Substitutions in an antibody Fv modelled against ParA

The target was the chromosome partitioning protein ParA from Myxococcia, possibly a single domain of it: MPRQQLSDALQALHQELESAQEIAADDRQALLQAAKEIQEALSRSEDERERAEEETLGQRVSSLIEELETSHPRFAETLRSVSEALSNLGI

The starting Fv was: VH: QVQLQQSGPGLVKPSQTLSLTCTVAGGSVSSSYSAWSWIRQPAGKGLEWIGRIDSDGSTYYNPSLKSRVTISVDTSKNQFSLRLSSVTAEDTAVYYCARHGPLGGPFNYYMDVWGKGTTVTVSS VL: AIRMTQSPSSLSASVGDRVTITCQASQDVWYLLNWYQQKPGKAPKLLIYVADVLHTGVPSRFSGSGFGTDFTFTISSLQPEDIATYYCQQTRFSSSTFGQGTKLEIK

Backbone model:
């Protein structure tokens, strides 16, 4: 269930990126980079993951939530789902 | 670990329906977030994606083939299948089945396991 | 329909050479770009997914880069077993598309 939760959150993030208008280029790039790292995490076996590496992803997601929660609340909401899913995977 | 075993006829007459089957070994065709594709390759030419079926049963097809293609799953036999109707000589190719990524996340449709291919000739 | 254009269509290189193949998408595909190797008579094999991540077991001489519409695939030091045709694939849209392929030969 936790991997499914993360996959669902990634799908929501991609859907927000598809529909987004007037998002700053730097913000869009940071969101796409985070999405890519989430896909890497989903694609690797549990044996291949390092807690420090996955904790860095969680830190990046938390930073994006803080940056975007006022200007793009739907992205922040989606990123909170990502953060919850990462926590449920022990990341 | 997961392997794909292809079966189906190698010779089909024009106007008939091509029917190919891919059996999943070492895993389940019903795996959560798995997706299953068919791809073809005419001799000496490139890869053409035919379509896929997702774990929720949703299907997506190459627009150039969409009117003639059906992809389906048989969970009781652990198989997925391709039907291509009204074939012509232009449908002569090697046909591959493939699994999309181990957990497949959305939009992450890389094909990490491939069948060995079935050569299909359409000839009168 | 999105088009994927690879360059060059074929090339010849010597063992030890650095080889570069490019893939250009007619539309923005973000990072959702994969690379496959197909040796003669064999099914394709995944090398790189999401633009630049090596699939398990792929030698480190292979690499990918790019974002949006322009992507690069590199072999840092060509080996004899790298004779193959290489394909890029976009997966951003519901209808996936392969590039036309790049045939790599050894001089």
């Amino acid at each position: 269930m936790p991997r499914q939760q993360l996959s669902d959150a990634l799908q929501a993030l991609h859907q927000e990126l598809e529909s987004a208008q007037e998002i700053a280029a730097d913000d869009r790039q940071a969101l796409l980079q985070a999405a890519k790292e989430i896909q890497e995490a989903l694609s690797r076996s549990e044996d291949e993951r390092e807690r420090a590496e996955e904790e860095t992803l969680g830190q990046r997601v938390s930073s994006l939530i803080e940056e975007l929660e006022t200007s793009h609340p739907r992205f922040a909401e989606t990123l909170r789902s990502v953060s919850e899913a990462l926590s449920n995977l022990g990341i | 670990q997961v392997q794909l075993q292809q079966s189906g006829p190698g010779l089909v007459k024009p106007s008939q329906t091509l029917s190919l089957t891919c059996t999943v070994a070492g895993g389940s065709v019903s795996s959560s977030y798995s997706a299953w594709s068919w791809i073809r390759q005419p001799a000496g030419k490139g890869l053409e994606w035919i379509g896929r079926i997702d774990s929720d049963g949703s299907t997506y097809y190459n627009p150039s083939l969409k009117s003639r293609v059906t992809i389906s799953v048989d969970t009781s036999k652990n198989q997925f299948s391709l039907r291509l109707s009204s074939v012509t000589a232009e449908d002569t190719a090697v046909y591959y089945c493939a699994r999309h990524g181990p957990l497949g996340g959305p939009f992450n449709y890389y094909m990490d396991v491939w069948g060995k291919g079935t050569t299909v000739t359409v000839s009168s | 329909a999105i088009r994927m254009t690879q360059s060059p269509s074929s090339l010849s290189a010597s063992v030890g050479d650095r080889v570069t193949i490019t893939c250009q998408a007619s539309q923005d595909v973000w990072y959702l770009l994969n690379w496959y190797q197909q040796k003669p008579g064999k099914a394709p094999k995944l090398l790189i997914y999401v633009a630049d991540v090596l699939h398990t077991g792929v030698p480190s001489r292979f690499s990918g880069s790019g974002f949006g519409t322009d992507f690069t695939f590199t072999i840092s030091s060509l080996q004899p077993e790298d004779i193959a045709t290489y394909y890029c694939q976009q997966t951003r849209f519901s209808s996936s598309t392969f590039g036309q392929g790049t045939k790599l030969e050894i001089k």

Numbering is sequential along each chain; residues marked VH or VL belong to the binder, and all others to ParA. Every structure and effect on binding described here was computed, and none was measured.

The site was almost entirely helical. VH Tyr33 met Gln4, Ser7 and Asp8, while CDR-H3 reached from Arg3, Gln11 and His14 across to Gln39, Leu42 and Ser43. VL Trp30 lay against His14, Leu17, Glu18 and Leu32, with VL Tyr31 nearby and CDR-L2 facing Lys36 and Glu40. Each variant was compared with the parent sequence, meaning the best design up to that point.

Variant 1. With VH P106K and F107Y in CDR-H3, the binder likely ranked above the starting Fv. VH Tyr107 preserved the ring contact with His14 and added a hydrogen bond to Glu18, which phenylalanine, lacking a hydroxyl, could not make. VH Lys106 only grazed Gln11, where the proline had rested. The new bond plausibly helped, although neither substitution was tested alone. This became the parent sequence.

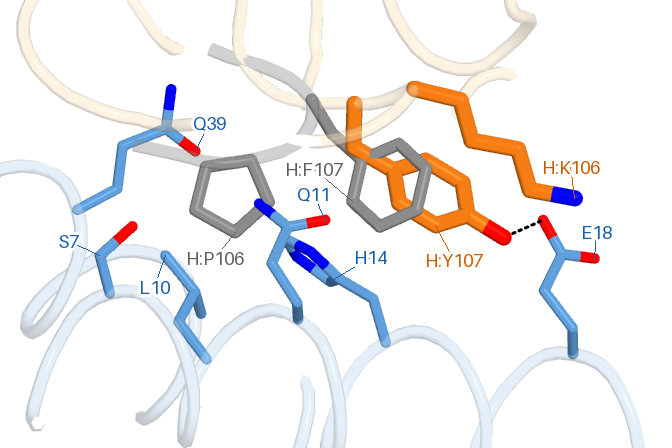
VH F107Y and P106K near ParA Gln11, His14 and Glu18, with old side chains gray, new ones orange and target residues blue. Each close-up shows one of several predicted models, with close polar atoms joined by dashes; the text follows the consensus of the predictions, so the two can differ.

Variant 2. With VH Y109P, VH Y110F and VL V53A in place, predicted binding rose. In CDR-H3, VH Pro109 settled against Gln39, where the tyrosine had made no lasting contact, and VH Phe110 stayed on Ser43 but gave up its hydrogen bond. In CDR-L2, the smaller VL Ala53 still touched Glu40, now joined by VL Tyr49 and Val50. A closer fit may have outweighed the lost bond. All three were carried forward.

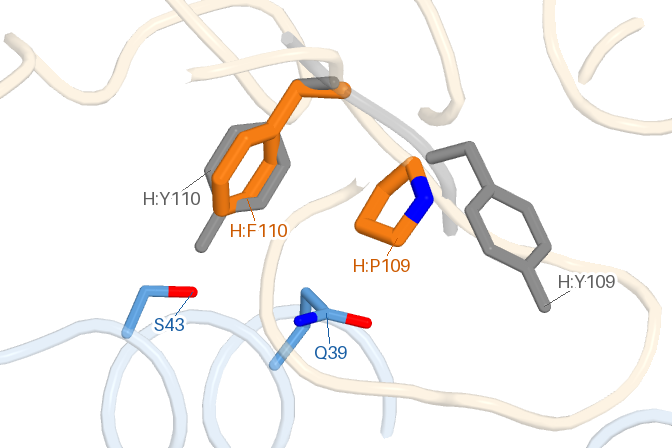
VH Y110F and Y109P beside ParA Gln39 and Ser43.

Variant 3. Under VH Y60N and P102G, computed affinity held steady. VH position 60, in CDR-H2, was out of contact either way. In CDR-H3, glycine gave up the proline's contacts with Leu42 and Ser43, while neighbouring VH Leu103 gained one with Arg3, perhaps in compensation. The parent sequence was kept.

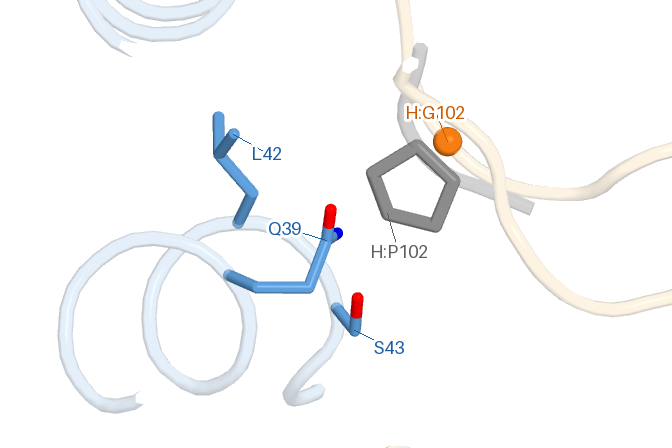
VH P102G near ParA Gln39, Leu42 and Ser43.

Variant 4. For this binder, VH P109H with VL W30F was predicted to hinder binding severely. VH His109 lost the proline's contact with Gln39. In CDR-L1, VL Phe30 reached only Leu32, whereas tryptophan had also covered His14, Leu17 and Glu18. A single ring seemed too small to span this patch, though either loss could have mattered. Both were discarded.

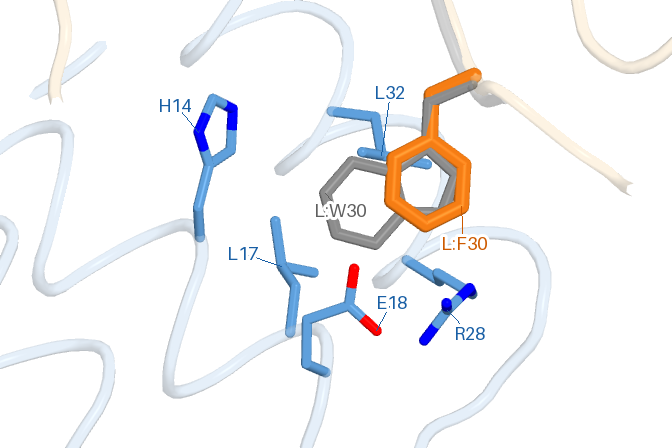
VL W30F among ParA His14, Leu17, Glu18 and Leu32.

Variant 5. With VH D56S, G57R and Y60N, the binder likely ranked alongside the parent sequence. None of these CDR-H2 positions held on to ParA before or after, which probably explained why even a change of charge mattered little. VH Tyr33 gained a hydrogen bond to the Gln4 backbone without evident benefit, and the variant was not adopted.

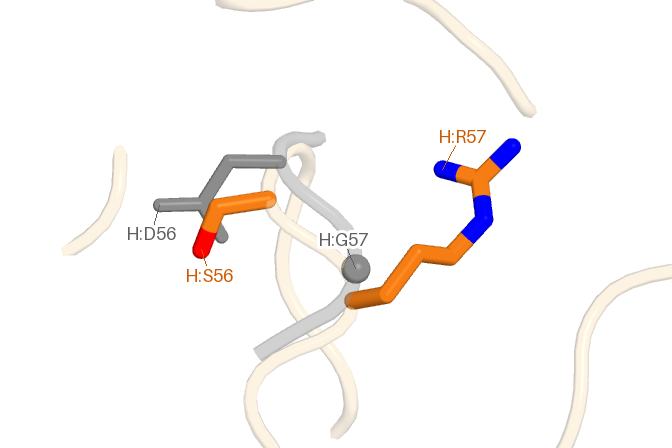
VH D56S and G57R, with no target residue close enough to draw.

Variant 6. With VL W30F and D52S in place, modelled binding fell sharply. VL Phe30 again touched only Leu32. In CDR-L2, serine replaced a salt bridge to Lys36 with a hydrogen bond, while removing a negative charge near Glu40. The same contacts had now vanished in two much weaker predictions, implicating the loss of tryptophan, although the salt bridge may also have counted. Neither was kept.

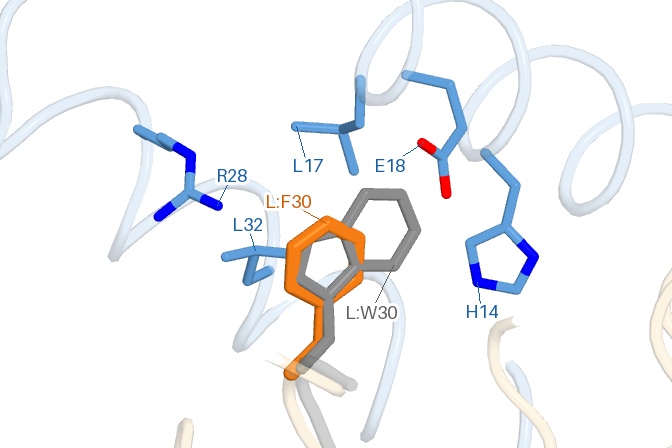
VL W30F facing ParA His14, Leu17, Glu18 and Leu32.

Variant 7. Under VL Y49R, V50I and R92Q, predicted affinity went down steeply. At framework position 49, arginine formed a salt bridge with Glu40 but lost the tyrosine's packing on Glu40 and Ser43. VL Ile50 in CDR-L2 no longer touched Lys36, and VL Gln92 in CDR-L3 forfeited the salt bridge to Glu18. One new charge pair apparently could not repay these losses, and the parent sequence stood.

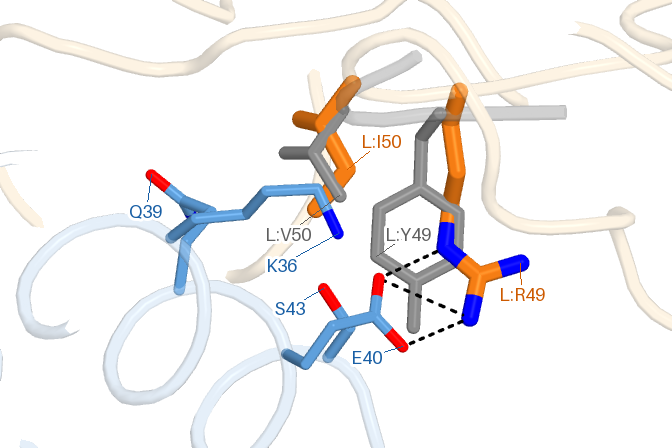
VL V50I and Y49R near ParA Lys36, Gln39, Glu40 and Ser43.

Variant 8. For this binder, VH S31A with P102G was predicted to help binding. VH position 31, in CDR-H1, remained out of contact, but nearby VH Tyr33 gained packing on Ser7 and Asp8 and a hydrogen bond to Asp8. VH Gly102 traded the proline's contacts with Leu42 and Ser43 for a backbone hydrogen bond to Gln39. Glycine's flexibility may have allowed this, but it had brought neither that bond nor a gain in variant 3, so its effect seemed to depend on context. The pair entered the parent sequence.

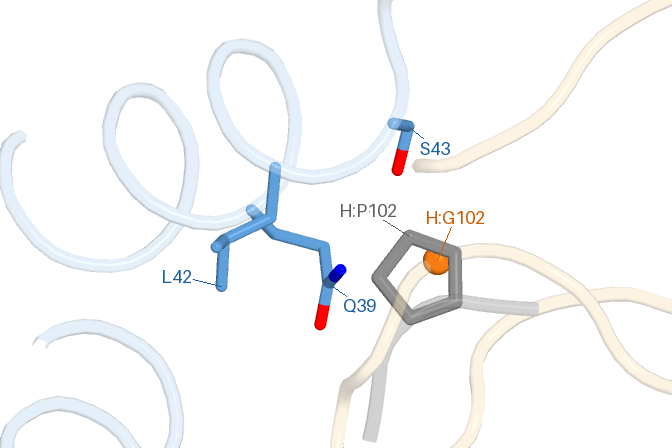
VH P102G beside ParA Gln39, Leu42 and Ser43.

Variant 9. With VH F110Y and VL D52R, the binder likely ranked far below the parent sequence. No reliable pose emerged, so new contacts could not be read. VH Tyr110 had been accommodated beside Ser43 in the starting Fv, making the charge reversal the stronger suspect: it put a positive side chain where VL Asp52 had paired with Lys36. Both were dropped.

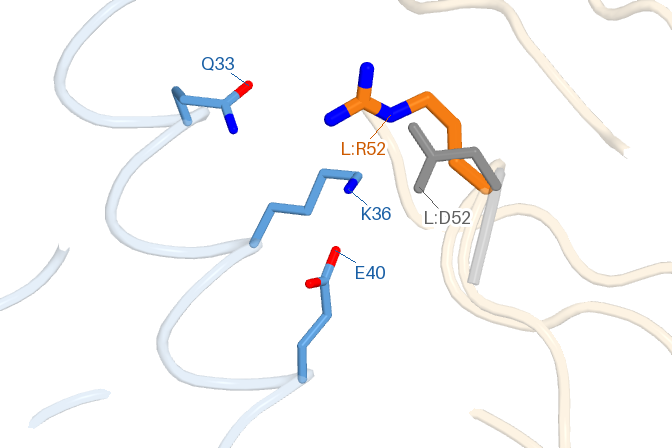
VL D52R laid onto the parent pose, near ParA Gln33, Lys36 and Glu40.

Variant 10. With VH S55D, VH G104S and VL S95P in place, computed binding fell. VH position 55 in CDR-H2 and VL position 95 in CDR-L3 stayed clear of the target, and VH position 104 in CDR-H3 only brushed it with either residue. However, VH Tyr33 lost its hold on Ser7 and Asp8, suggesting an indirect cost. The parent sequence was retained.

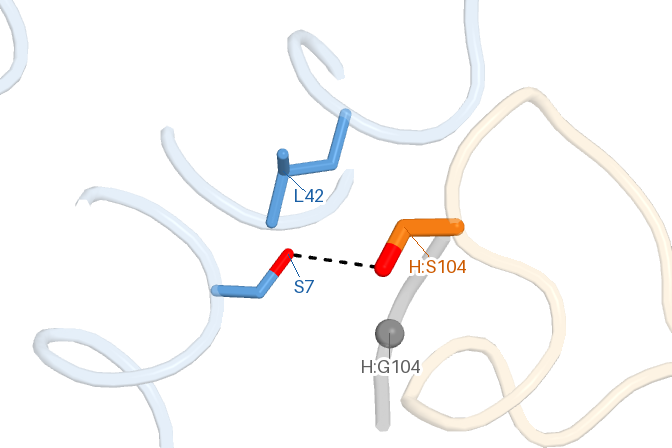
VH G104S near ParA Ser7 and Leu42, with the parent laid onto the variant's pose.

Variant 11. Under VH Y33H, VL D28L and VL R92Y, predicted affinity went far down. The complex could not be placed with confidence. These substitutions shortened the side chain that had bonded to Asp8 and removed the charges behind two salt bridges, from VL Asp28 in CDR-L1 to Arg28 and from VL Arg92 to Glu18. Their separate costs were unknown, and none was kept.

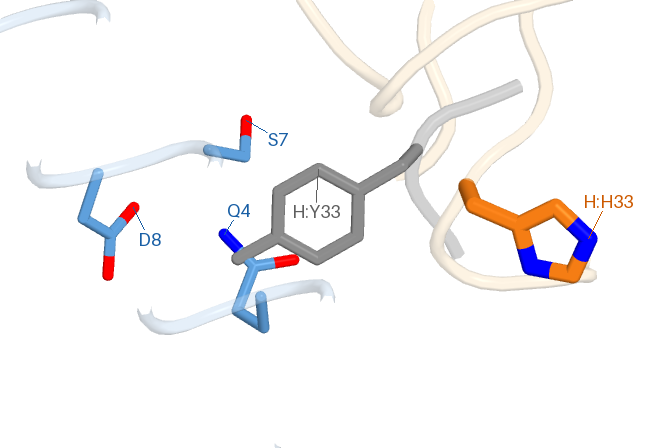
VH Y33H beside ParA Gln4, Ser7 and Asp8.

Variant 12. For this binder, the combination of VH Y60N, VH G104S and VL S95P was predicted to be binding-neutral. VH Ser104 skimmed Ser7 and Gln11, and the other two positions stayed out of contact. The salt bridge from VL Asp28 to Arg28 disappeared at no apparent cost. Since variant 10 shared two of these substitutions, its decline may have come from VH S55D. The parent sequence was unchanged.

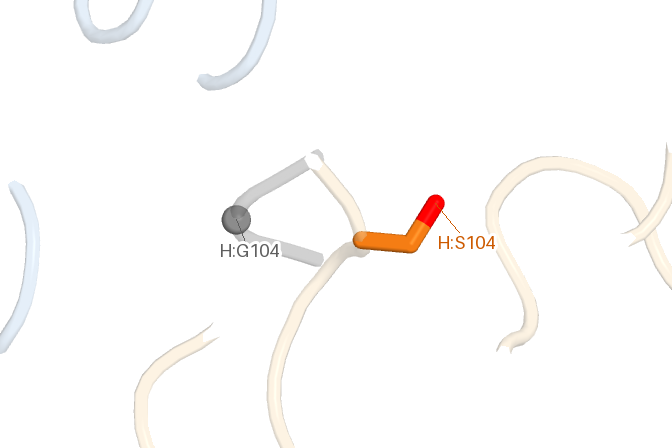
VH G104S with the parent laid onto the variant's pose and no target residue close enough to draw.

Variant 13. With VH L103R, VH G105Y and VL Y31L, the binder likely ranked far below the parent sequence. No dependable pose was found. In CDR-H3, arginine put a like charge where leucine had lain against Arg3, and tyrosine added bulk near Ser7 and Gln11. VL Leu31, in CDR-L1, lacked the hydroxyl for the tyrosine's hydrogen bonds to His14 and the Ala35 backbone. Any of these could have been responsible, and all were discarded.

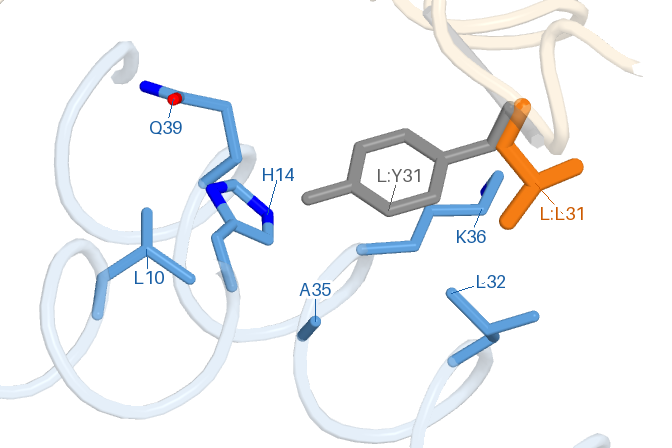
VL Y31L laid onto the parent pose, near ParA His14, Ala35 and Lys36.

Variant 14. With VH Y33R, VH G102S and VL Y31F in place, modelled binding fell steeply. The pose shifted. VH Arg33 formed a salt bridge with Asp8 but lost the ring's packing, and VH Ser102 lost the backbone bond to Gln39. VL Phe31 lay against Leu32, Ala35 and Lys36 without either of the tyrosine's hydrogen bonds, which may have helped fix the binder's orientation. The variant was set aside.

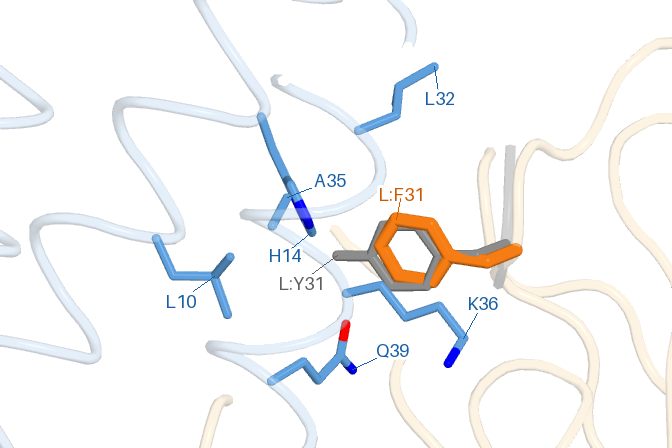
VL Y31F among ParA His14, Leu32, Ala35 and Lys36.

Variant 15. Under VH S32Q, VH L103F and VL Y31R, computed affinity went down sharply. The pose was too uncertain to interpret. In the parent sequence, VH Ser32 in CDR-H1 had scarcely reached Gln4, whereas VH Leu103 and VL Tyr31 were well engaged. Phenylalanine may have been too bulky beside Arg3, or arginine repelled by Lys36. None was carried forward.

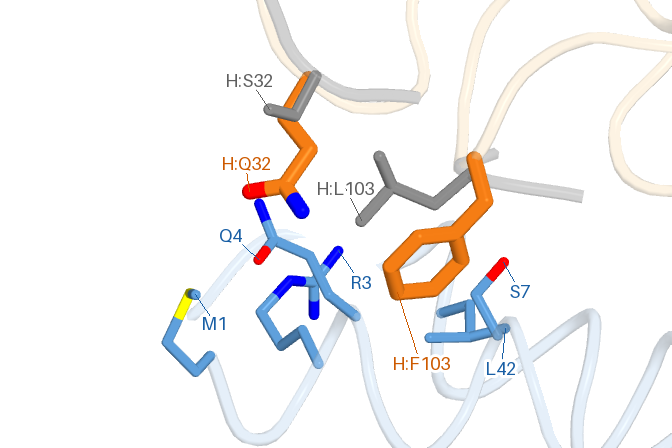
VH L103F and S32Q laid onto the parent pose, near ParA Arg3, Gln4, Ser7 and Leu42.

Variant 16. For this binder, VH S32E with G104S was predicted to be binding-neutral. Both positions went from marginal contact to no lasting contact, so there was probably little to lose. The salt bridge from VL Asp28 to Arg28 again proved dispensable in the model. The parent sequence stayed.

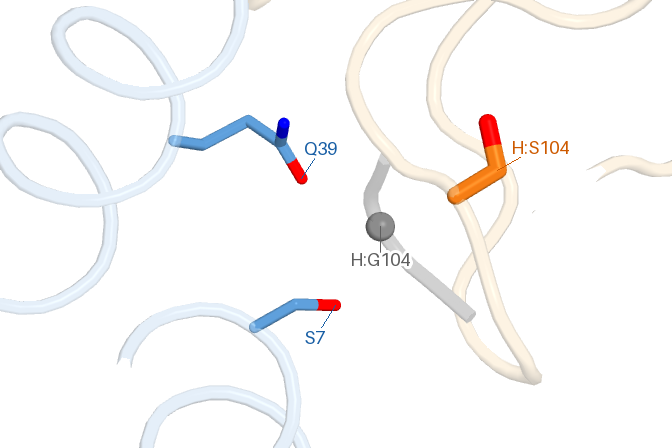
VH G104S near ParA Ser7 and Gln39.

Variant 17. With VH Y33H, VL D28Y and VL A53R, the binder likely ranked far below the parent sequence. As in variant 11, histidine at VH position 33 coincided with an unreliable pose, perhaps because it could not reproduce the tyrosine's fit on Gln4, Ser7 and Asp8. However, this variant also removed the charge facing Arg28 and placed a long side chain where alanine had touched Glu40. It was not adopted.

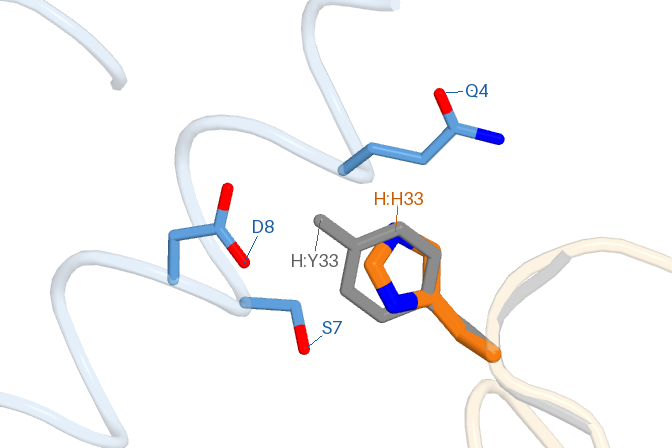
VH Y33H laid onto the parent pose, beside ParA Gln4, Ser7 and Asp8.

The best design was variant 8, which had a confidently modelled interface and was predicted to bind far better than the starting Fv. It carried VH S31A, P102G, P106K, F107Y, Y109P and Y110F, together with VL V53A.

Its sequence was: VH: QVQLQQSGPGLVKPSQTLSLTCTVAGGSVSASYSAWSWIRQPAGKGLEWIGRIDSDGSTYYNPSLKSRVTISVDTSKNQFSLRLSSVTAEDTAVYYCARHGGLGGKYNPFMDVWGKGTTVTVSS VL: AIRMTQSPSSLSASVGDRVTITCQASQDVWYLLNWYQQKPGKAPKLLIYVADALHTGVPSRFSGSGFGTDFTFTISSLQPEDIATYYCQQTRFSSSTFGQGTKLEIK

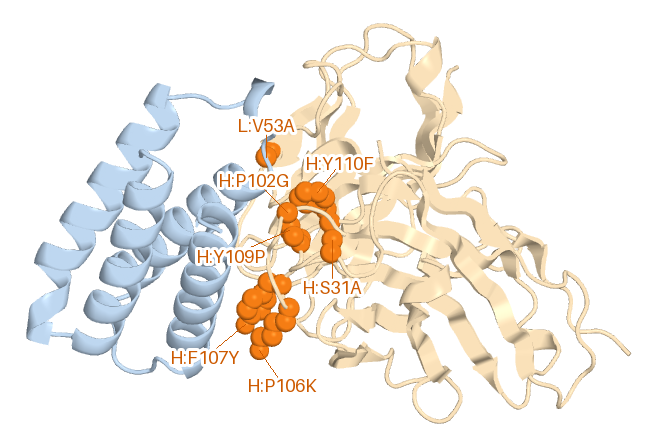
The final complex, with ParA pale blue, the binder pale orange and side chains that differ from the start as orange spheres.

Because substitutions always came in groups, the lessons for individual positions remained inferences. The predictions favored a core of aromatic side chains: VL Trp30 spanning His14, Leu17, Glu18 and Leu32, and tyrosines that both packed and hydrogen bonded at VL position 31 (His14, Ala35), VH position 33 (Asp8) and VH position 107 (His14, Glu18). Around these, they favored an acid at VL position 52 for Lys36, a base at VL position 92 for Glu18, leucine at VH position 103 against Arg3, and rings at VH position 110 and VL position 49 against Ser43. Compact residues suited the surface around Gln39 and Glu40, namely VH Gly102 and Pro109 and VL Val50 and Ala53.

Changes to the noncontacting parts of CDR-H2 brought no predicted gain, and the salt bridge to Arg28 appeared optional. The predictions argued against shrinking VL Trp30, replacing VL Tyr31 or VH Tyr33, placing positive charge opposite Lys36, and trading a well-seated aromatic ring for a salt bridge.